User: The target is a DMP19 C-terminal domain-containing DNA mimic protein from Burkholderiales, possibly just one domain of it. How does this 94-residue minibinder sit on it?

Target: MTQSLSERASEISTAEVKKVDGDVFKLPEAFQTVVVIETAQGIIDNGGLEYFFESDFLSKPPYAFFVDVFRRIGAEGVAHCIEAASRMFPFPDAHLYEGKRQLWLDSVKHDETHEFVGLSRRACGDESVFRKLADYVEKNRHAFDGV

Starting binder: MSKEEKKKVEKRAKQIREVIKEVKEVLENPTPGNFRIAEFFLNKHGLHKPYKKLKAIAKKFTKLSEEYLEELIEEVLDELEEYLDELEELLKKS

Here is the predicted structure of the unmutated complex.
């Protein structure tokens, strides 16, 4: 079976995660981009922004890091949703405090009128994200051809 | 089942097999590194419930007996394998 460049890039980038013990900050930018987008959007597509913000990521990156990576591939819609939702936590440095995040998320997740829920619906299932990631991989194919 | 639906189920099954492999690595060799990698794969594929379970185990594993630790990790594996069995059954009926 012929493997697409995107499938190969995904496999290569995922294999590199093991070499750095899951620390995505240690990955070269092209591999980091593939891993971060696939992970974040995979989580969002399975459970919305609630699941994304419940997650504790290795190296505990600030949410601005994820926003930057989505913008790197031109996925402005999801980038905005993450950025706007991340600013709703009523305490600083939310990425560091899983318990505080969970309490706040529990307080808003069932309120269909809350802005968080609206942002979550907009981010979930945004089909443009993986198309934009494929375009990014094509523009950066040199990073994946020599591996 | 449509061709598109079958393809999605096959992709999901492949993802679950990948995760099971990583969780088995934790069972065989429960180190902080192996926990982090298995948690990463669970998260990557949106498997939030087993992700939370494995993360809870990882926080306390050095305080648990080997037998109890294996039991807890096997519960995570059983859940994943049950899910995989459901997917494979769908593929057999198509």
């Amino acid at each position: 079976m012929t493997q697409s460049l995107s499938e190969r890039a995904s496999e290569i980038s995922t294999a590199e995660v093991k070499k750095v013990d899951g620390d995505v900050f240690k990955l070269p930018e092209a591999f980091q981009t593939v891993v971060v987008i696939e992970t974040a959007q995979g989580i969002i597509d399975n459970g919305g922004l609630e699941y994304f913000f419940e997650s504790d990521f290795l190296s505990k990156p600030p949410y601005a890091f994820f926003v930057d990576v989505f913008r790197r591939i031109g996925a402005e819609g999801v980038a905005h949703c993450i950025e706007a939702a991340s600013r709703m936590f009523p305490f600083p440095d939310a990425h560091l405090y899983e318990g505080k995040r969970q309490l706040w998320l529990d307080s808003v997740k069932h309120d269909e009128t809350h802005e968080f829920v609206g942002l979550s619906r907009r981010a979930c299932g945004d089909e443009s994200v993986f198309r934009k990631l494929a375009d990014y991989v094509e523009k950066n194919r040199h990073a994946f051809d020599g591996v | 089942m449509s061709k598109e639906e079958k393809k999605k189920v096959e992709k999901r099954a492949k993802q679950i097999r990948e995760v099971i492999k990583e969780v088995k690595e934790v069972l065989e060799n429960p180190t902080p590194g192996n926990f982090r990698i298995a948690e990463f794969f669970l998260n990557k594929h949106g498997l939030h419930k087993p992700y939370k379970k494995l993360k809870a185990i990882a926080k306390k594993f050095t305080k648990l007996s080997e037998e109890y630790l294996e039991e807890l990790i096997e519960e995570v594996l059983d859940e994943l394998e049950e899910y995989l069995d459901e997917l494979e059954e769908l593929l057999k009926k198509s």

Expert: Mainly through its second and third helices. On helix 2, binder Ile37, Phe40 and Phe41 lie across target Thr14, Val17, Lys18, Asp21 and Val35. On helix 3, binder Lys52, Lys55 and Lys59 pair with target acidic residues, while helix 1 supplies Glu22 to target Lys18. All structures and outcomes here are computed predictions about the interface, not measurements.

User: Would H48Y be predicted to bind better or worse than the starting design, our baseline?

Expert: Worse, by prediction. Binder His48, on helix 3, rests against target Tyr51 and hydrogen bonds to target Glu54. With tyrosine, no reliable placement of the binder emerges, so poor fit of the larger ring is only a guess.

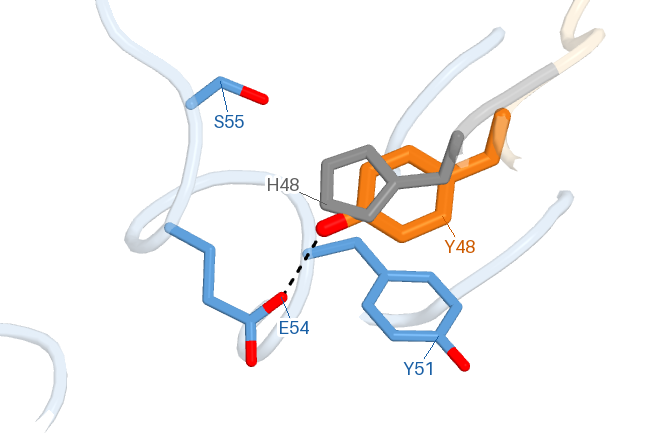
H48Y near target Tyr51, Glu54 and Ser55, with the old side chain gray, the new one orange and target residues blue. The close-ups each come from a single predicted structure, whose polar contacts are dashed; the text follows the consensus of the predictions, so the two can differ.

User: Judge G33A: does predicted binding drop?

Expert: No, it holds about steady. Binder Gly33, on helix 2, has no lasting target contact. Alanine's methyl reaches target Asp21 but cannot hydrogen bond, and apparently adds little. Glycine stays.

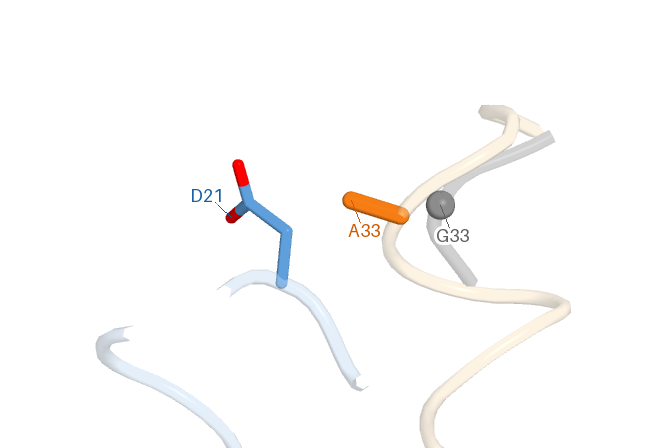
G33A beside target Asp21.

User: What is the expected binding outcome of H48V?

Expert: Probably diminished binding. Valine cannot make histidine's hydrogen bond to target Glu54, and the modelled docking becomes uncertain. With both a smaller and a larger residue faring worse, histidine's particular shape and polarity may matter.

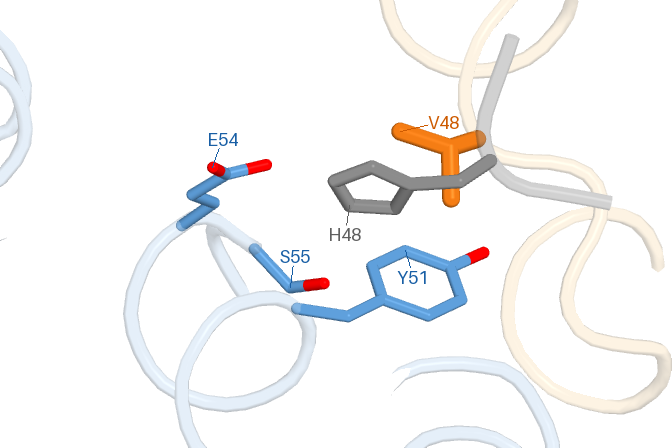
H48V near target Tyr51, Glu54 and Ser55.

User: Could E18N cost the binder some of its predicted grip?

Expert: Yes, the modelled grip loosens sharply. Binder Glu18, on helix 1, only grazes target Thr14, yet asparagine leaves no trustworthy pose. So faint a contact doesn't explain the loss; asparagine's weaker preference for helices might contribute.

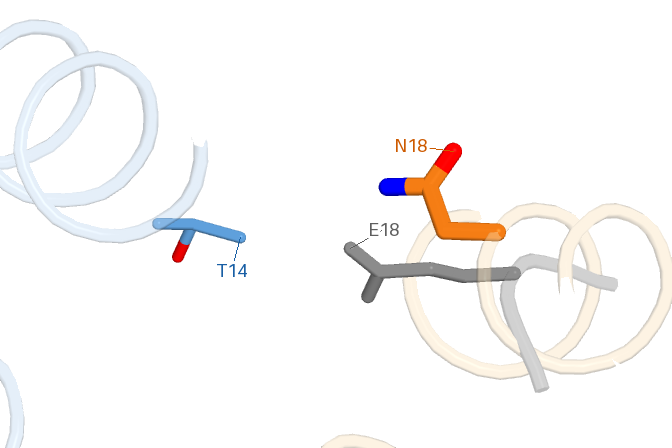
E18N beside target Thr14.

User: Predict the consequence of K52R for target engagement.

Expert: Probably weaker engagement. Binder Lys52, on helix 3, forms a salt bridge with target Glu54. Arginine keeps the charge, but the complex is no longer modelled with confidence, leaving the cause unclear.

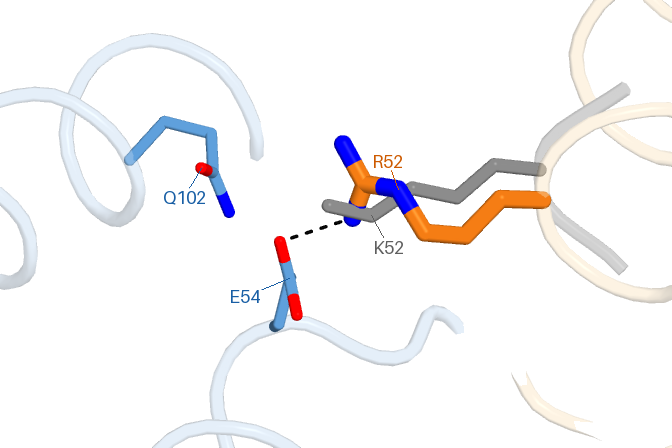
K52R near target Glu54 and Gln102.

User: Is R36N deleterious to predicted binding?

Expert: No, it is predicted to be advantageous. Binder Arg36, on helix 2, leans on target Leu58. Asparagine keeps that contact and adds a hydrogen bond to the backbone of target Asp21, suggesting that a short amide suits these loops. R36N enters the baseline.

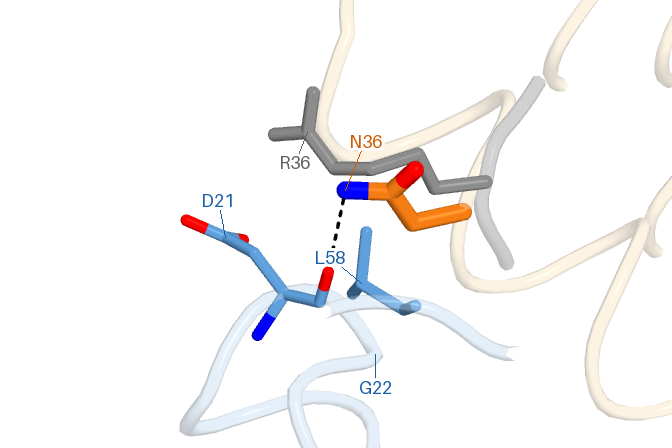
R36N among target Asp21, Gly22 and Leu58.

User: Would E22Y with N43H bind better or worse than that baseline in the model?

Expert: Far worse, by prediction. Binder Glu22 gives up its salt bridge to target Lys18, and tyrosine finds no stable partner, although binder Glu25 picks up that lysine. On helix 2, His43 keeps asparagine's contact with target Ile43 and hydrogen bond to Ser55, and also reaches target Tyr51. Elsewhere, binder Ile37, Phe41 and His48 lose contacts. Neither change can be blamed alone.

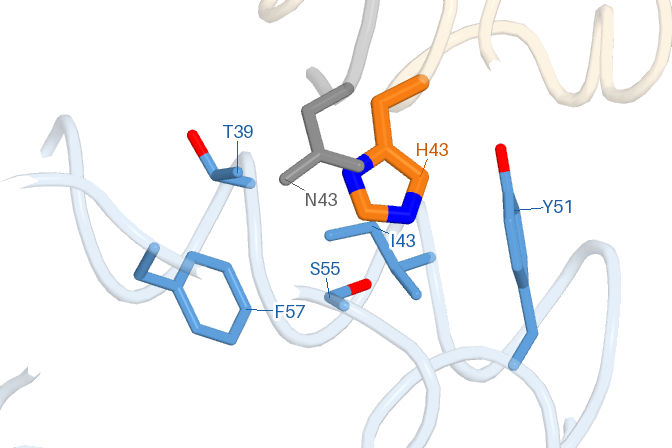
N43H near target Ile43, Tyr51 and Ser55.

User: Judge E22W with N36Q: does predicted binding drop?

Expert: Yes, it drops steeply, with no dependable pose. Tryptophan removes the charge facing target Lys18, while glutamine lengthens the side chain that bonded to target Asp21's backbone. Either could matter, though both rounds replacing binder Glu22 fare badly.

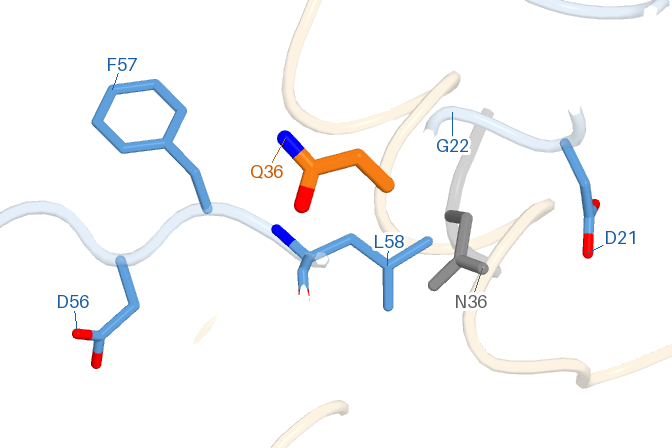
N36Q near target Asp21, Asp56 and Leu58.

User: What is the expected binding outcome of F40V with N43Q?

Expert: Probably improved binding, in a shifted pose. On helix 2, binder Phe40 lay against target Val17 and Val35; the smaller valine meets target Thr39 and Phe57. Gln43 retains the contacts with target Ile43 and Ser55 and adds target Tyr51. Binder Asn36 switches from target Asp21's backbone to Asp56's, and binder Lys14 and Glu25 gain salt bridges to target Glu7 and Lys18. Less bulk may let the helix reseat, but the credit belongs to the pair, and both carry forward.

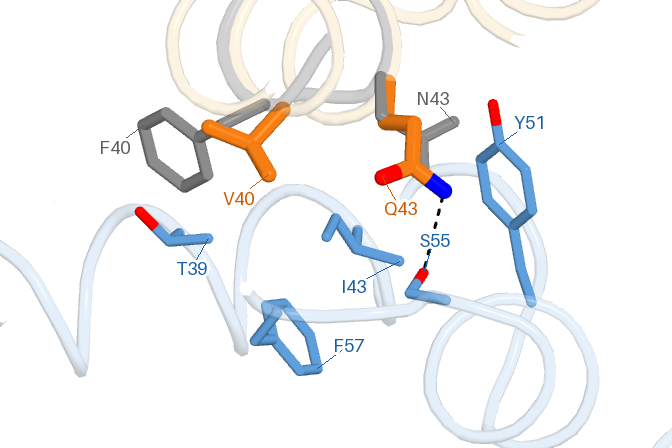
F40V and N43Q near target Thr39, Ile43, Tyr51, Ser55 and Phe57, with the old binder laid onto the new pose.

User: Could H48Y cost this new baseline some of its predicted grip?

Expert: Yes, the modelled grip loosens. Binder His48 now touches target Asn46 and Tyr51, hydrogen bonding to the latter. Tyrosine still touches target Tyr51, but leaves Asn46 and bonds to Glu54 instead, apparently a poor trade.

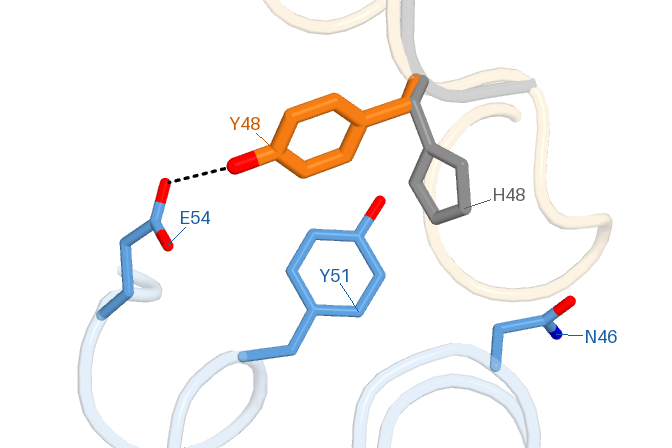
H48Y near target Asn46, Tyr51 and Glu54.

User: Predict the consequence of H48Y with K55Y for engagement.

Expert: Probably much weaker engagement. Binder Tyr48 keeps only the contact with target Tyr51. On helix 3, Lys55's salt bridge to target Glu98 gives way to a tyrosine that touches target Asp56 and hydrogen bonds to Glu98. Binder Asn36, Val40 and Lys52 also lose contacts. The drop exceeds that of H48Y alone, which points to a cost from K55Y.

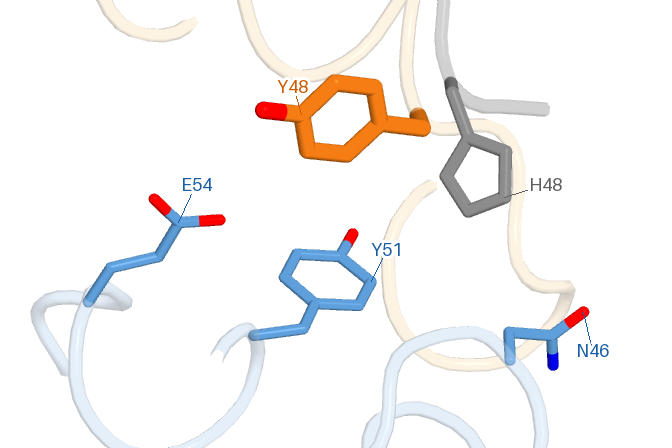
H48Y beside target Asn46, Tyr51 and Glu54.

User: Is K55Y by itself deleterious to predicted binding?

Expert: Yes, it is predicted to be highly deleterious. Tyrosine hydrogen bonds to target Asp56, but the salt bridge to target Glu98 is gone. The pose shifts, breaking the salt bridges of binder Lys14 and Glu25 and Asn36's bond to the target backbone. This acidic patch seems to need a positive partner.

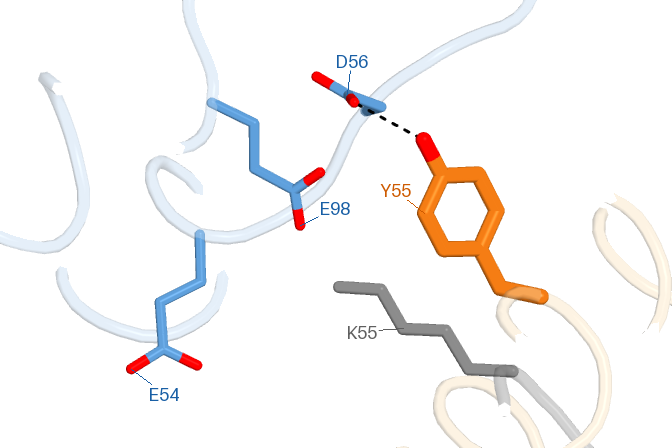
K55Y near target Glu54, Asp56 and Glu98.

User: Would H48Y with A56K be expected to bind better or worse than the baseline?

Expert: Worse, by prediction. Binder Tyr48 again lacks histidine's contact with target Asn46 and hydrogen bond to target Tyr51. Binder position 56, on helix 3, has no steady partner as alanine or lysine, so the added charge offers no evident compensation.

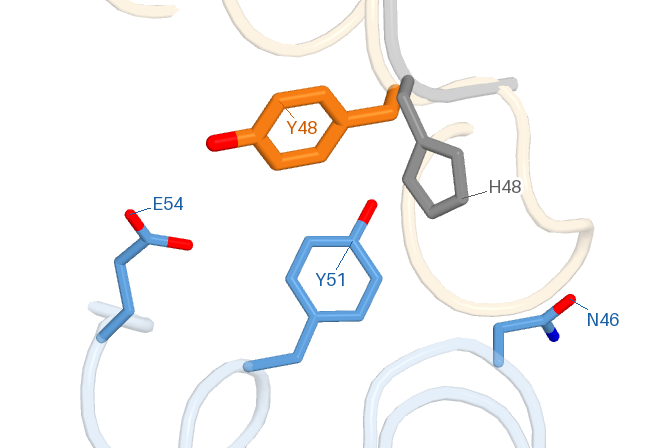
H48Y with target Asn46, Tyr51 and Glu54.

User: Judge E39L: does predicted binding drop?

Expert: Yes, it drops. Neither glutamate nor leucine at this helix 2 position holds a target contact. Binder Lys52 loses its salt bridge to target Glu54, but the contacts don't show why.

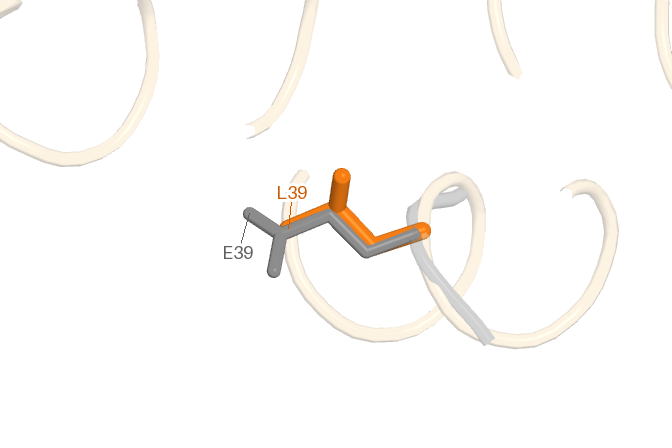
E39L, with no target residue close enough to draw.

User: What is the expected binding outcome of K21I?

Expert: Probably diminished binding. Binder Lys21, on helix 1, sits near the like charge of target Lys18. Isoleucine removes that apparent repulsion but finds no partner, and the pose moves. Binder Asn36 returns from target Asp56 to Asp21, and Lys14 and Glu25 lose their salt bridges. The rearrangement may outweigh any relief.

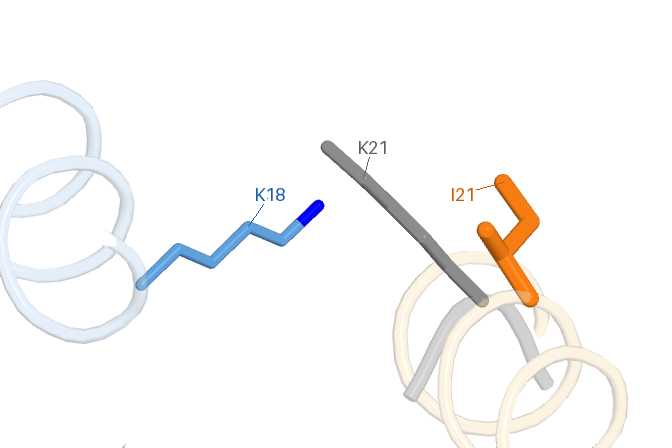
K21I beside target Lys18.

User: Could F41Q with K44H cost some predicted grip?

Expert: Yes, the modelled grip loosens greatly. On helix 2, binder Phe41 covers target Thr14, a contact glutamine loses. His44 keeps lysine's contact with target Gly42 and its backbone bond to target Asn46, and adds a bond to target Glu38's backbone. Binder Lys14 and Val40 also lose contacts. Losing the phenyl ring is a plausible cause, but neither change is isolated.

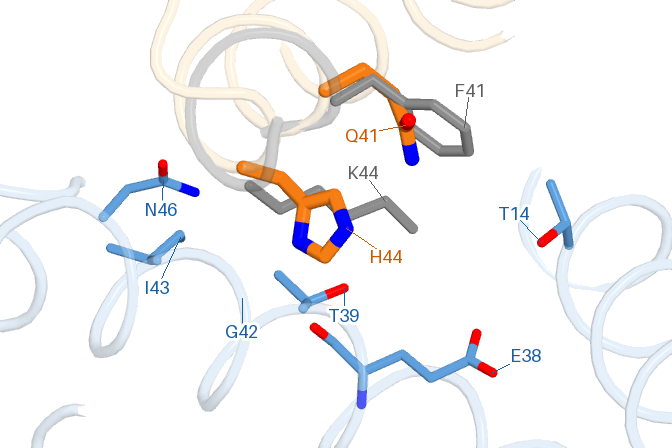
F41Q and K44H near target Thr14, Glu38, Gly42 and Asn46.

User: Predict the consequence of V40N for engagement.

Expert: Probably stronger engagement. Asparagine touches target Thr39 and Phe57 just as valine does, so its own contacts don't explain the gain. Nearby, binder Gly33's backbone bonds to target Asp21 and binder Ile37 reaches target Val17, while binder Lys52 loses its salt bridge. V40N joins the baseline.

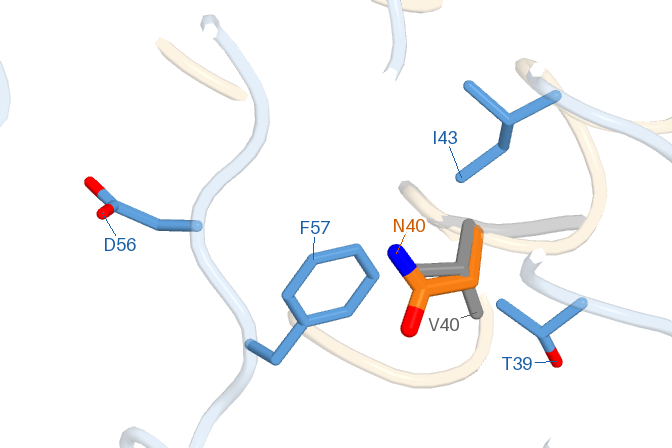
V40N near target Thr39, Asp56 and Phe57.

User: Is G33T deleterious to predicted binding?

Expert: No, the prediction is advantageous. Binder Gly33 offers target Asp21 only a backbone hydrogen bond. Threonine nestles against that residue and bonds to both its side chain and backbone, plausibly using the hydroxyl that alanine lacked on the earlier baseline. Binder Thr31 gives up its bond to Asp21, Ile37 trades target Val17 for Leu58, and Asn40 now bonds to target Asp56's backbone. G33T is kept.

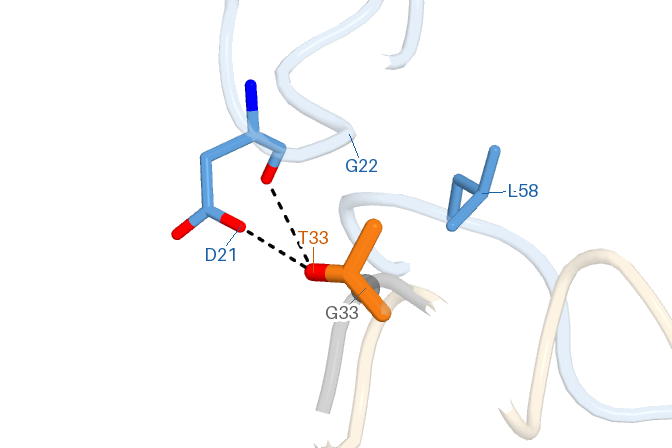
G33T near target Asp21, Gly22 and Leu58.

User: Which design comes out best, then?

Expert: The one carrying G33T, R36N, F40N and N43Q, all on helix 2. Its modelled interface is confident, and it is predicted to bind far better than the start.

Final binder: MSKEEKKKVEKRAKQIREVIKEVKEVLENPTPTNFNIAENFLQKHGLHKPYKKLKAIAKKFTKLSEEYLEELIEEVLDELEEYLDELEELLKKS

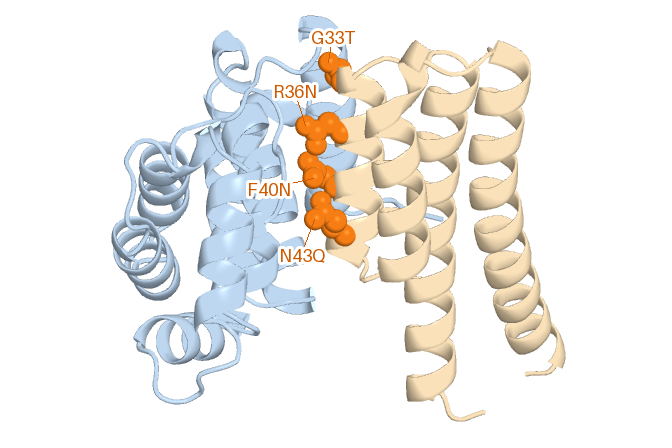
The whole final complex, with the target pale blue, the binder pale orange and side chains that differ from the start as orange spheres.

User: What does this target want from a binder?

Expert: The predictions favor compact polar side chains on helix 2 that can hydrogen bond to the target's loops: Thr33 to Asp21, Asn36 to the backbone of Asp56 and Leu58, Asn40 to the backbone of Asp56, and Gln43 to Ser55. Alongside them, hydrophobic binder Ile37 covers target Lys18 and Leu58, and binder Phe41 covers target Thr14.

Complementary charges flank this core, with binder Glu22 and Glu25 facing target Lys18, binder Lys44 facing target Glu38, and binder Lys55 facing target Glu98.

The predictions disfavor tyrosine at binder position 55, and tyrosine or valine in place of His48, even though that histidine is not among the final contacts. Aromatics at 22 and the F41Q and K44H pair also look unfavorable, though only tried in combination. Finally, avoid assuming that mild or peripheral changes are free: K52R, E18N, K21I and E39L all lower predicted binding.